Mutating an antibody Fv against a Lactiplantibacillus plantarum transcription regulator

The Fv covers a largely helical surface where arginines sit among exposed tyrosines and small nonpolar patches. The target is a transcription regulator of a multidrug-efflux transporter from Lactiplantibacillus plantarum, possibly just one domain of it. All structures and outcomes here are computed predictions, with no experiment behind them.

Target: MTTDFSIGQLAQLFDIPVATLRYYDEIGLLTPARVNPHSHYRYYGTPQFERLSTIKYLRALGLPLATIADFLRPVNCPS

Starting Fv: VH: QVQLQQWGAGLLKPSETLSLTCGVYGESSSDFEISWVRQPPGKRLEWIGEIDDEGYTYYHPSLKSRVTISLDMSKNQFSLNLTSVTAADTAVYFCARLGDYRSSDSPPWGQGTLVTVSS VL: DIQMTQSPSFVSASVGDRVTITCRASQGDLLPVAWYQQKPGKAPKLVIYATSKLQSGVPSRFSGSGSGTEFTLTISSLQPEDFATYYCQHSIDLVSFGQGTKLEIK

In silico complex, binder last:
Amino acid sequence: MTTDFSIGQLAQLFDIPVATLRYYDEIGLLTPARVNPHSHYRYYGTPQFERLSTIKYLRALGLPLATIADFLRPVNCPS
Amino acid sequence: QVQLQQWGAGLLKPSETLSLTCGVYGESSSDFEISWVRQPPGKRLEWIGEIDDEGYTYYHPSLKSRVTISLDMSKNQFSLNLTSVTAADTAVYFCARLGDYRSSDSPPWGQGTLVTVSS
Amino acid sequence: DIQMTQSPSFVSASVGDRVTITCRASQGDLLPVAWYQQKPGKAPKLVIYATSKLQSGVPSRFSGSGSGTEFTLTISSLQPEDFATYYCQHSIDLVSFGQGTKLEIK
């Protein structure tokens, strides 16, 4: 079954422009779960929905993307 | 490699519906979106909205109530409908693939269609 | 959303001159700024993408720079074919274009 969502499906679900989601991938803020190696299509999974919801919420509060990226930085060594 | 050509009626009366079509030619190497952009005479480019290759749309809030962008997958054609036009909608309309941050290929623009709304 | 304001609105310059066009964003962010060249009756042509990257097929006399709220397009030695109108653009959340800078022959 597909938990894979295309970038357009994700954009529709979250009411975010596709171009914005492409930029989130470019800067490493939200990268696709999978990229088809032949078509280069971006696919997203449900584990990324919480992260995108958080990004959207923080943007609505007016935070710049660099700040959000630092706030959401993955931990290399779990605490 | 992607080329865009556009067509549609260029002279409208107030309250009519603007209808333009953009044909997409060539192969795509990744997922993509097509934007509609307009340029009123002597003024800046204004983004209208976008549609991706699966038909998902996002519109500029100032136009959302009047705009529909559609995809005909069987013909590889994108359409713009703008309802209830006024003289303020007079502009050159472009379909375009705006710059992809990861691609150095020239993003295609259609040739433009002048739409004039007159009384 | 973030608005873009260009300056100057007009530049009068001679072939060989160095020209700088500035675009200011209404608030700072990680904005990827594109620059377009548009000649009368033609569609815009991408010159610079991602703020500073030269588009394929564009002469190396064009360069872009900037961060935060201030971005520039520079033409190091103006050529006859460079007389056009130039627009900056970003596409974070909503696509926004500057009002344009017309570059005219002196």
């Amino acid at each position: 079954m597909t938990t894979d969502f295309s970038i357009g499906q994700l954009a529709q679900l979250f009411d975010i422009p596709v171009a914005t989601l492409r930029y989130y991938d470019e800067i490493g803020l939200l990268t696709p779960a999978r990229v088809n190696p032949h078509s280069h299509y971006r696919y997203y999974g449900t584990p990324q929905f919480e992260r995108l919801s958080t990004i959207k919420y923080l943007r609505a509060l007016g935070l710049p993307l660099a700040t959000i990226a630092d706030f959401l930085r993955p931990v290399n060594c779990p605490s | 490699q992607v080329q865009l050509q556009q067509w549609g009626a260029g002279l409208l009366k107030p309250s009519e519906t603007l209808s333009l079509t953009c044909g997409v030619y060539g192969e795509s190497s990744s997922d993509f979106e097509i934007s509609w952009v307009r340029q009123p005479p002597g003024k800046r480019l204004e983004w209208i909205g976008e549609i991706d290759d699966e038909g998902y749309t996002y519109y500029h809030p100032s136009l959302k109530s009047r705009v529909t962008i559609s995809l005909d997958m069987s013909k590889n054609q994108f359409s713009l409908n703008l309802t209830s036009v006024t003289a303020a909608d007079t502009a050159v309309y472009f379909c375009a693939r705006l710059g992809d941050y990861r691609s150095s290929d020239s993003p295609p623009w259609g040739q433009g269609t002048l739409v004039t709304v007159s009384s | 959303d973030i608005q873009m304001t260009q300056s100057p609105s007009f530049v009068s310059a001679s072939v060989g001159d160095r020209v700088t066009i500035t675009c200011r964003a209404s608030q700072g962010d990680l904005l990827p700024v594109a620059w377009y060249q548009q000649k009368p009756g033609k569609a815009p042509k991408l010159v610079i993408y991602a703020t500073s990257k030269l588009q394929s097929g564009v002469p190396s006399r064009f360069s872009g720079s900037g961060s935060g709220t201030e971005f520039t397009l520079t033409i190091s030695s103006l050529q006859p074919e460079d007389f056009a109108t130039y627009y900056c653009q970003h596409s974070i959340d909503l696509v926004s274009f500057g009002q344009g800078t017309k570059l005219e022959i002196k």

Binder residues carry HC (heavy chain) or LC (light chain), and unprefixed residues are the target's. Numbering is sequential along each chain. Each step is made on, and compared with, the working design, meaning the best one so far.

The first step is HC Asp31Glu + Asp52Ser. HC Asp31 forms salt bridges with Arg22 and Arg42, and HC Asp52 rests against Val18. This version is predicted to bind better and becomes the working design. The glutamate keeps the salt bridges, while the serine only grazes Val18. Longer reach toward the arginines could help, as could removing a charge beside valine, but neither mutation is isolated.

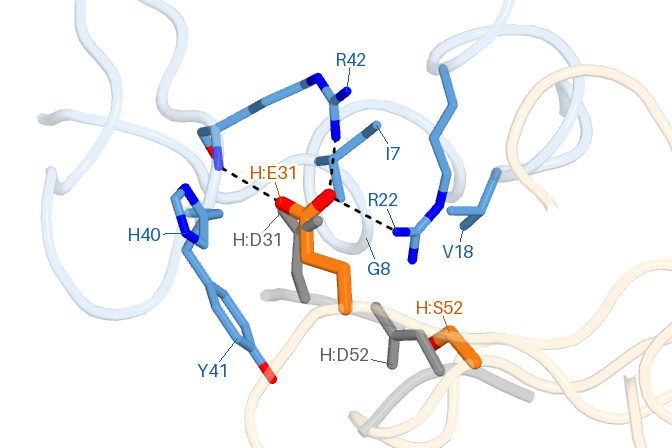
HC Asp31Glu + Asp52Ser near Val18, Arg22 and Arg42, with old side chains gray, new ones orange and target residues blue. Dashes in these pictures mark polar contacts in a single prediction; the text goes by what most predictions agree on, which may be fewer bonds.

Next is HC Glu33Lys + LC Asp93Asn. These acids pair with Arg22 and Arg59, respectively. The predicted verdict is severe impairment. The model cannot place the binder reliably, so the new contacts are unknown. Reversing one charge and erasing the other plausibly spoils the match to these arginines.

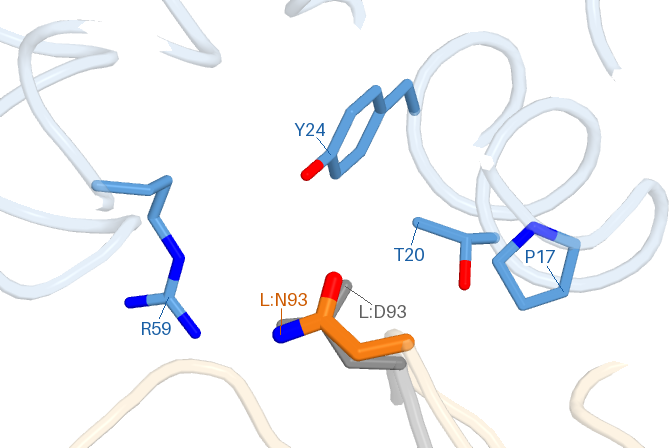
LC Asp93Asn near Thr20 and Arg59.

LC Asp29Trp + Asp93Ser replaces acids that each pair with Arg59; LC Asp29 also touches Pro64 and Leu65. The computed outcome is a loss. Tryptophan contacts Ala66 instead, and serine retains the backbone hydrogen bond to Thr20. The added nonpolar surface apparently cannot make up for the missing salt bridges.

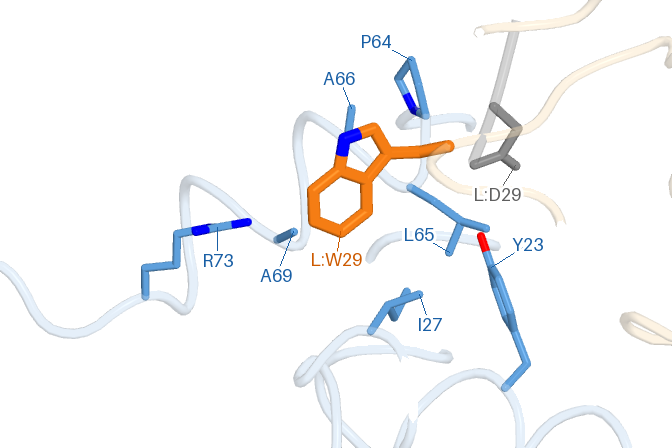
LC Asp29Trp near Pro64, Leu65 and Ala66.

In HC Glu33Arg + Asp53Gln, the original acids both pair with Arg22, and HC Asp53 hydrogen-bonds to Tyr41. With these mutations, the modelled binder falls far short of the working design. The new arginine sits close to Arg22, and the glutamine makes no lasting contact. Trading attraction for repulsion is the likely cause.

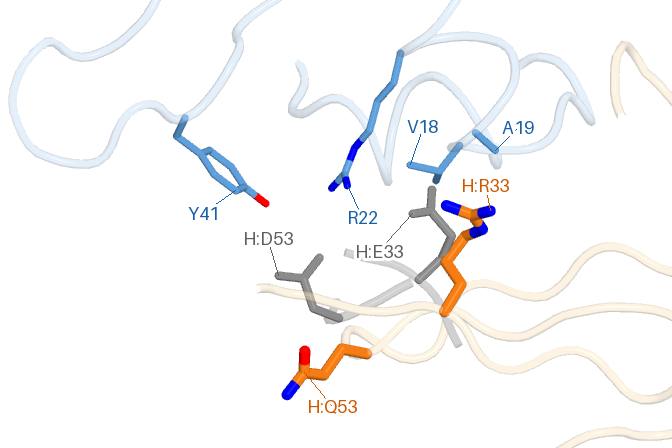
HC Glu33Arg + Asp53Gln near Arg22 and Tyr41.

HC Tyr58Ile + LC Leu31Gly changes a tyrosine lying across Asp15, Ile16 and Pro17, and a leucine that skims Tyr23. With the pair included, the binder is expected to outbind the working design, and it takes over. Isoleucine contacts Ala11 and Pro17, while glycine stays marginal. HC Tyr56 and HC Thr57 gain hydrogen bonds to Gln9 and Gln12, respectively, so the smaller side chain may let their loop settle against the helix.

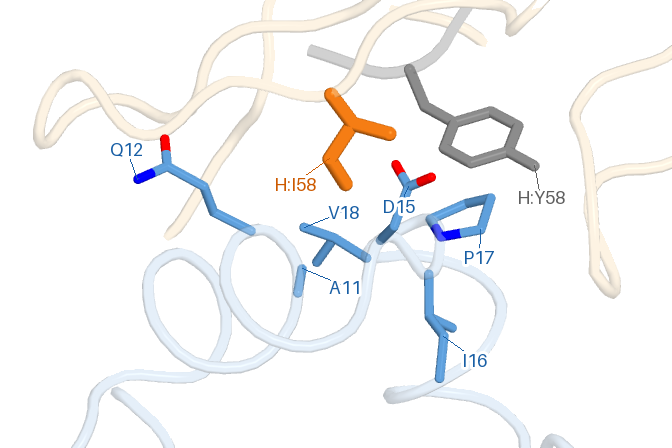
HC Tyr58Ile near Ala11, Asp15, Ile16 and Pro17.

Then comes HC Ser52Asp + LC Ser91Ile. HC Ser52 now just brushes Gly8, and LC Ser91 hydrogen-bonds to Thr20 through its backbone. This version is predicted to bind about the same, so the working design stays. Aspartate makes little contact, and isoleucine keeps the bond while reaching Ala19. A backbone bond can survive a side-chain swap, which may explain the tolerance.

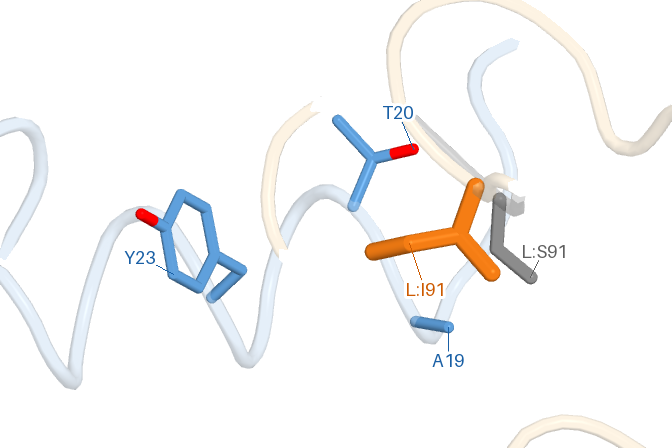
LC Ser91Ile near Ala19, Thr20 and Tyr23.

HC Tyr56Leu + LC Pro32Ile alters a tyrosine that covers Gly8, Gln9 and Gln12 and hydrogen-bonds to Gln9, plus a proline against Tyr23. The prediction is major impairment. Both replacements touch the same residues as before, but the Gln9 bond goes, as does one from HC Thr57 to Gln12. Those losses may be responsible, though giving up proline's rigidity could contribute.

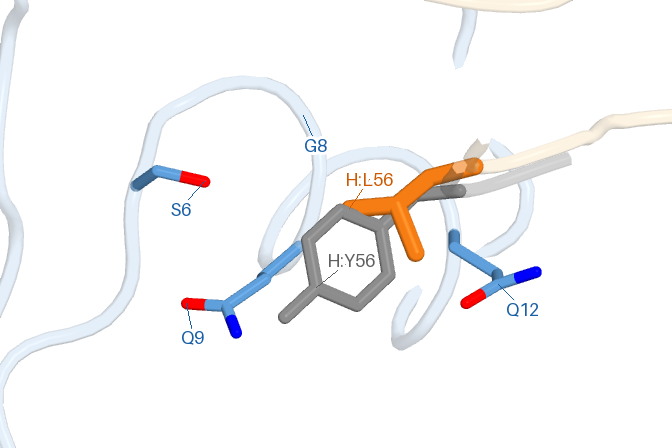
HC Tyr56Leu near Gly8, Gln9 and Gln12.

HC Ile58Tyr, alone, restores the starting residue where isoleucine meets Ala11 and Pro17. The modelled result is a large loss. Tyrosine returns to Asp15, Ile16 and Pro17, leaving Ala11. This isolates isoleucine as the better residue in this background, probably because a compact branched side chain fits the patch more closely.

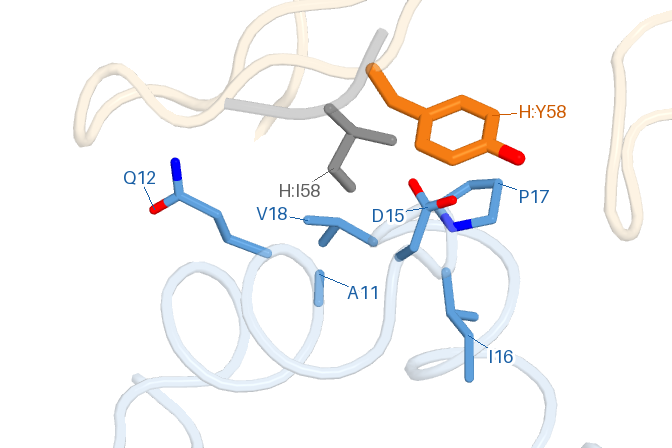
HC Ile58Tyr near Ala11, Asp15, Ile16 and Pro17.

HC Tyr56Lys is another single mutation, at the ring spanning Gly8, Gln9 and Gln12. In the model, the binder badly underperforms the working design. Lysine touches only Gln12. Taken with the leucine variant, this suggests the site wants both a broad face and a hydrogen bond to Gln9, which tyrosine supplies together.

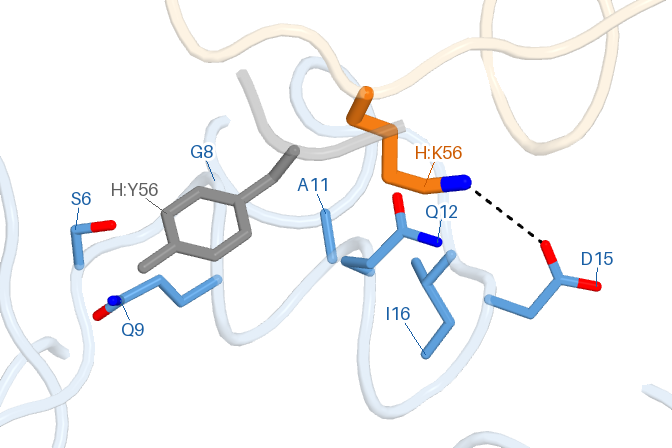
HC Tyr56Lys near Gly8, Gln9 and Gln12.

In HC Ser52Met + Tyr101Arg, the serine hardly reaches Gly8, while the tyrosine lies against Arg22, Tyr23 and Glu26 and hydrogen-bonds to the Arg22 backbone. This binder is expected to track the working design closely and is not kept. Arginine finds no stable partner, but methionine reaches Gly8, Val18 and Tyr41. A gain may be cancelling a loss.

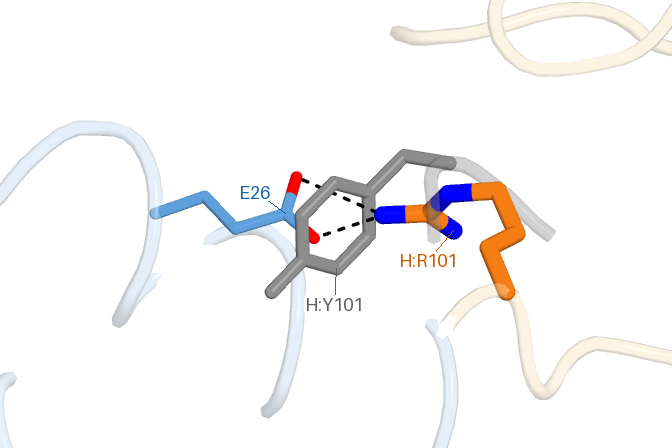
HC Tyr101Arg near Glu26, with the old binder overlaid on the new pose.

HC Ser52Ala + Tyr101Arg replaces the same lightly engaged serine and well-packed tyrosine. It is predicted to bind far worse than the working design. Arginine again has no steady contact, and alanine scarcely meets Gly8. Only HC position 52 differs from the previous step, so methionine beats alanine in this setting, plausibly because its packing offsets the missing ring.

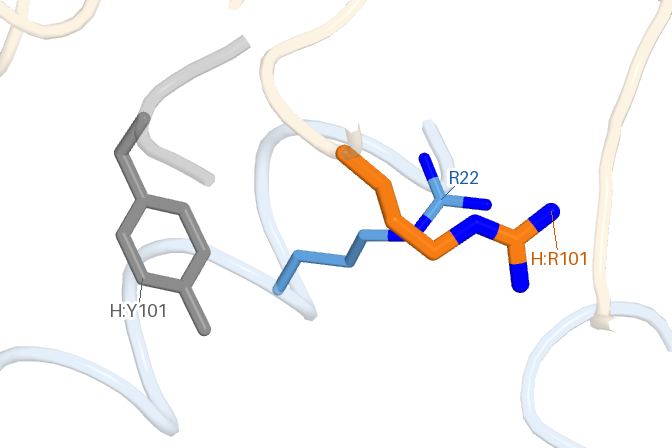
HC Tyr101Arg near Arg22, with the old binder overlaid on the new pose.

HC Phe32Tyr adds a hydroxyl to a ring in glancing contact with Arg22. The computed verdict is essentially no change, and the working design stands. Tyrosine makes no persistent target contact, so the hydroxyl seems to have little to offer.

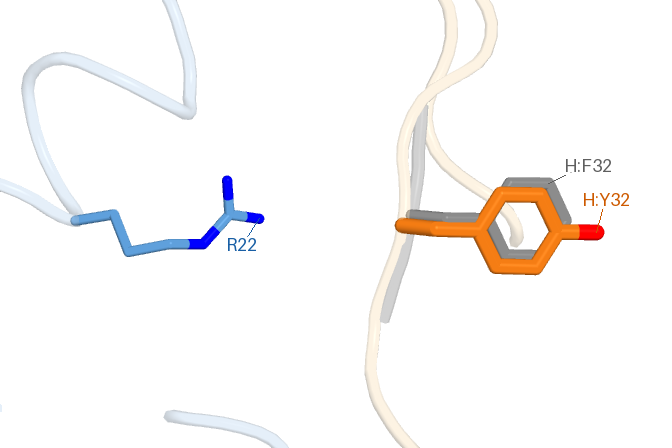
HC Phe32Tyr near Arg22.

HC Ser30Gly removes a side chain that skirts Ser39 and Tyr41. The predicted outcome is a gain, making this the working design. Glycine is just as peripheral, so its own contacts do not explain the result. HC Arg102 loses contact with the like-charged Arg22, and a more flexible loop might be relieving that repulsion indirectly.

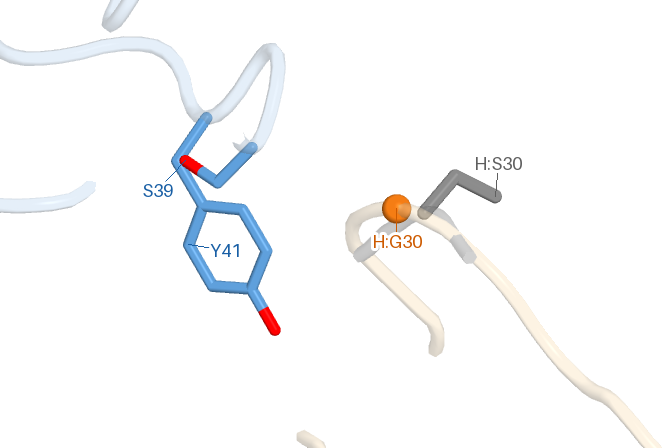
HC Ser30Gly near Ser39 and Tyr41.

With HC Ser29Asp + Phe32Ile, the serine has no regular partner and the phenylalanine lightly touches Arg22. The modelled binder underperforms the working design. Aspartate hydrogen-bonds to His40, and isoleucine stays marginal. Elsewhere, HC Lys64 loses its salt bridge to Asp15 and HC Arg97 approaches Arg22. Removing the ring may reshape the loop, but the blame cannot be divided.

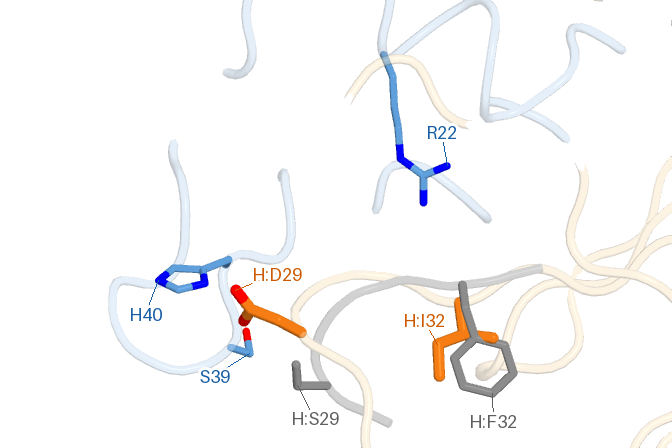
HC Ser29Asp + Phe32Ile near Arg22, Ser39 and His40.

HC Ser52Gly + LC Ile92Thr shrinks the serine near Gly8 and an isoleucine seated against Thr20 and Tyr23. Binding is expected to fall well below that of the working design. Glycine has no steady contact, and threonine only grazes Thr20, Tyr24, Arg59 and Leu65. Lost nonpolar packing is a reasonable explanation, although glycine could also loosen its loop.

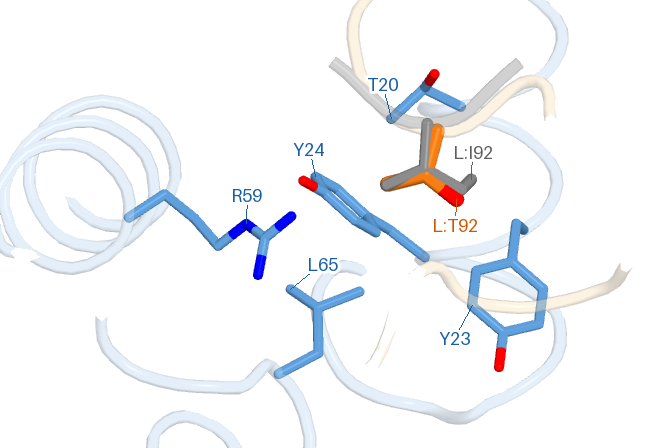
LC Ile92Thr near Thr20, Tyr23, Tyr24, Arg59 and Leu65.

The best design overall carries HC Ser30Gly + Asp31Glu + Asp52Ser + Tyr58Ile + LC Leu31Gly. It is predicted to bind far better than the starting Fv, with a confidently modelled interface.

Final Fv: VH: QVQLQQWGAGLLKPSETLSLTCGVYGESSGEFEISWVRQPPGKRLEWIGEISDEGYTIYHPSLKSRVTISLDMSKNQFSLNLTSVTAADTAVYFCARLGDYRSSDSPPWGQGTLVTVSS VL: DIQMTQSPSFVSASVGDRVTITCRASQGDLGPVAWYQQKPGKAPKLVIYATSKLQSGVPSRFSGSGSGTEFTLTISSLQPEDFATYYCQHSIDLVSFGQGTKLEIK

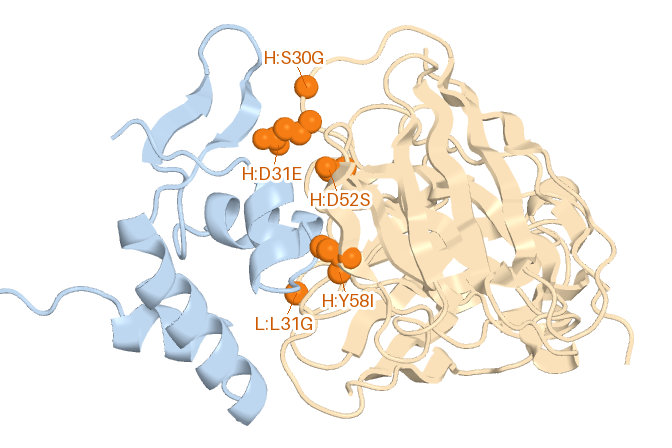
The final complex, with the target pale blue, the binder pale orange and side chains that differ from the start as orange spheres.

The predictions favor acids facing this target's arginines: HC Glu31 for Arg22 and Arg42, HC Glu33 for Arg22, and LC Asp93 for Arg59, with LC Asp29 nearby and HC Asp53 bonding to Tyr41. They favor tyrosine at HC 56 over the Gly8 to Gln12 stretch, compact isoleucine at HC 58 against Ala11 and Pro17, and glycine at HC 30. Around Tyr23, they support keeping the packing from HC Tyr101, LC Pro32 and LC Ile92, though these were only mutated in pairs.

They argue against positive charge at HC 33, stripping the acids near Arg59, leucine or lysine at HC 56, and tyrosine at HC 58. Extra contacts at the rim are not favored when they come at the expense of these central interactions.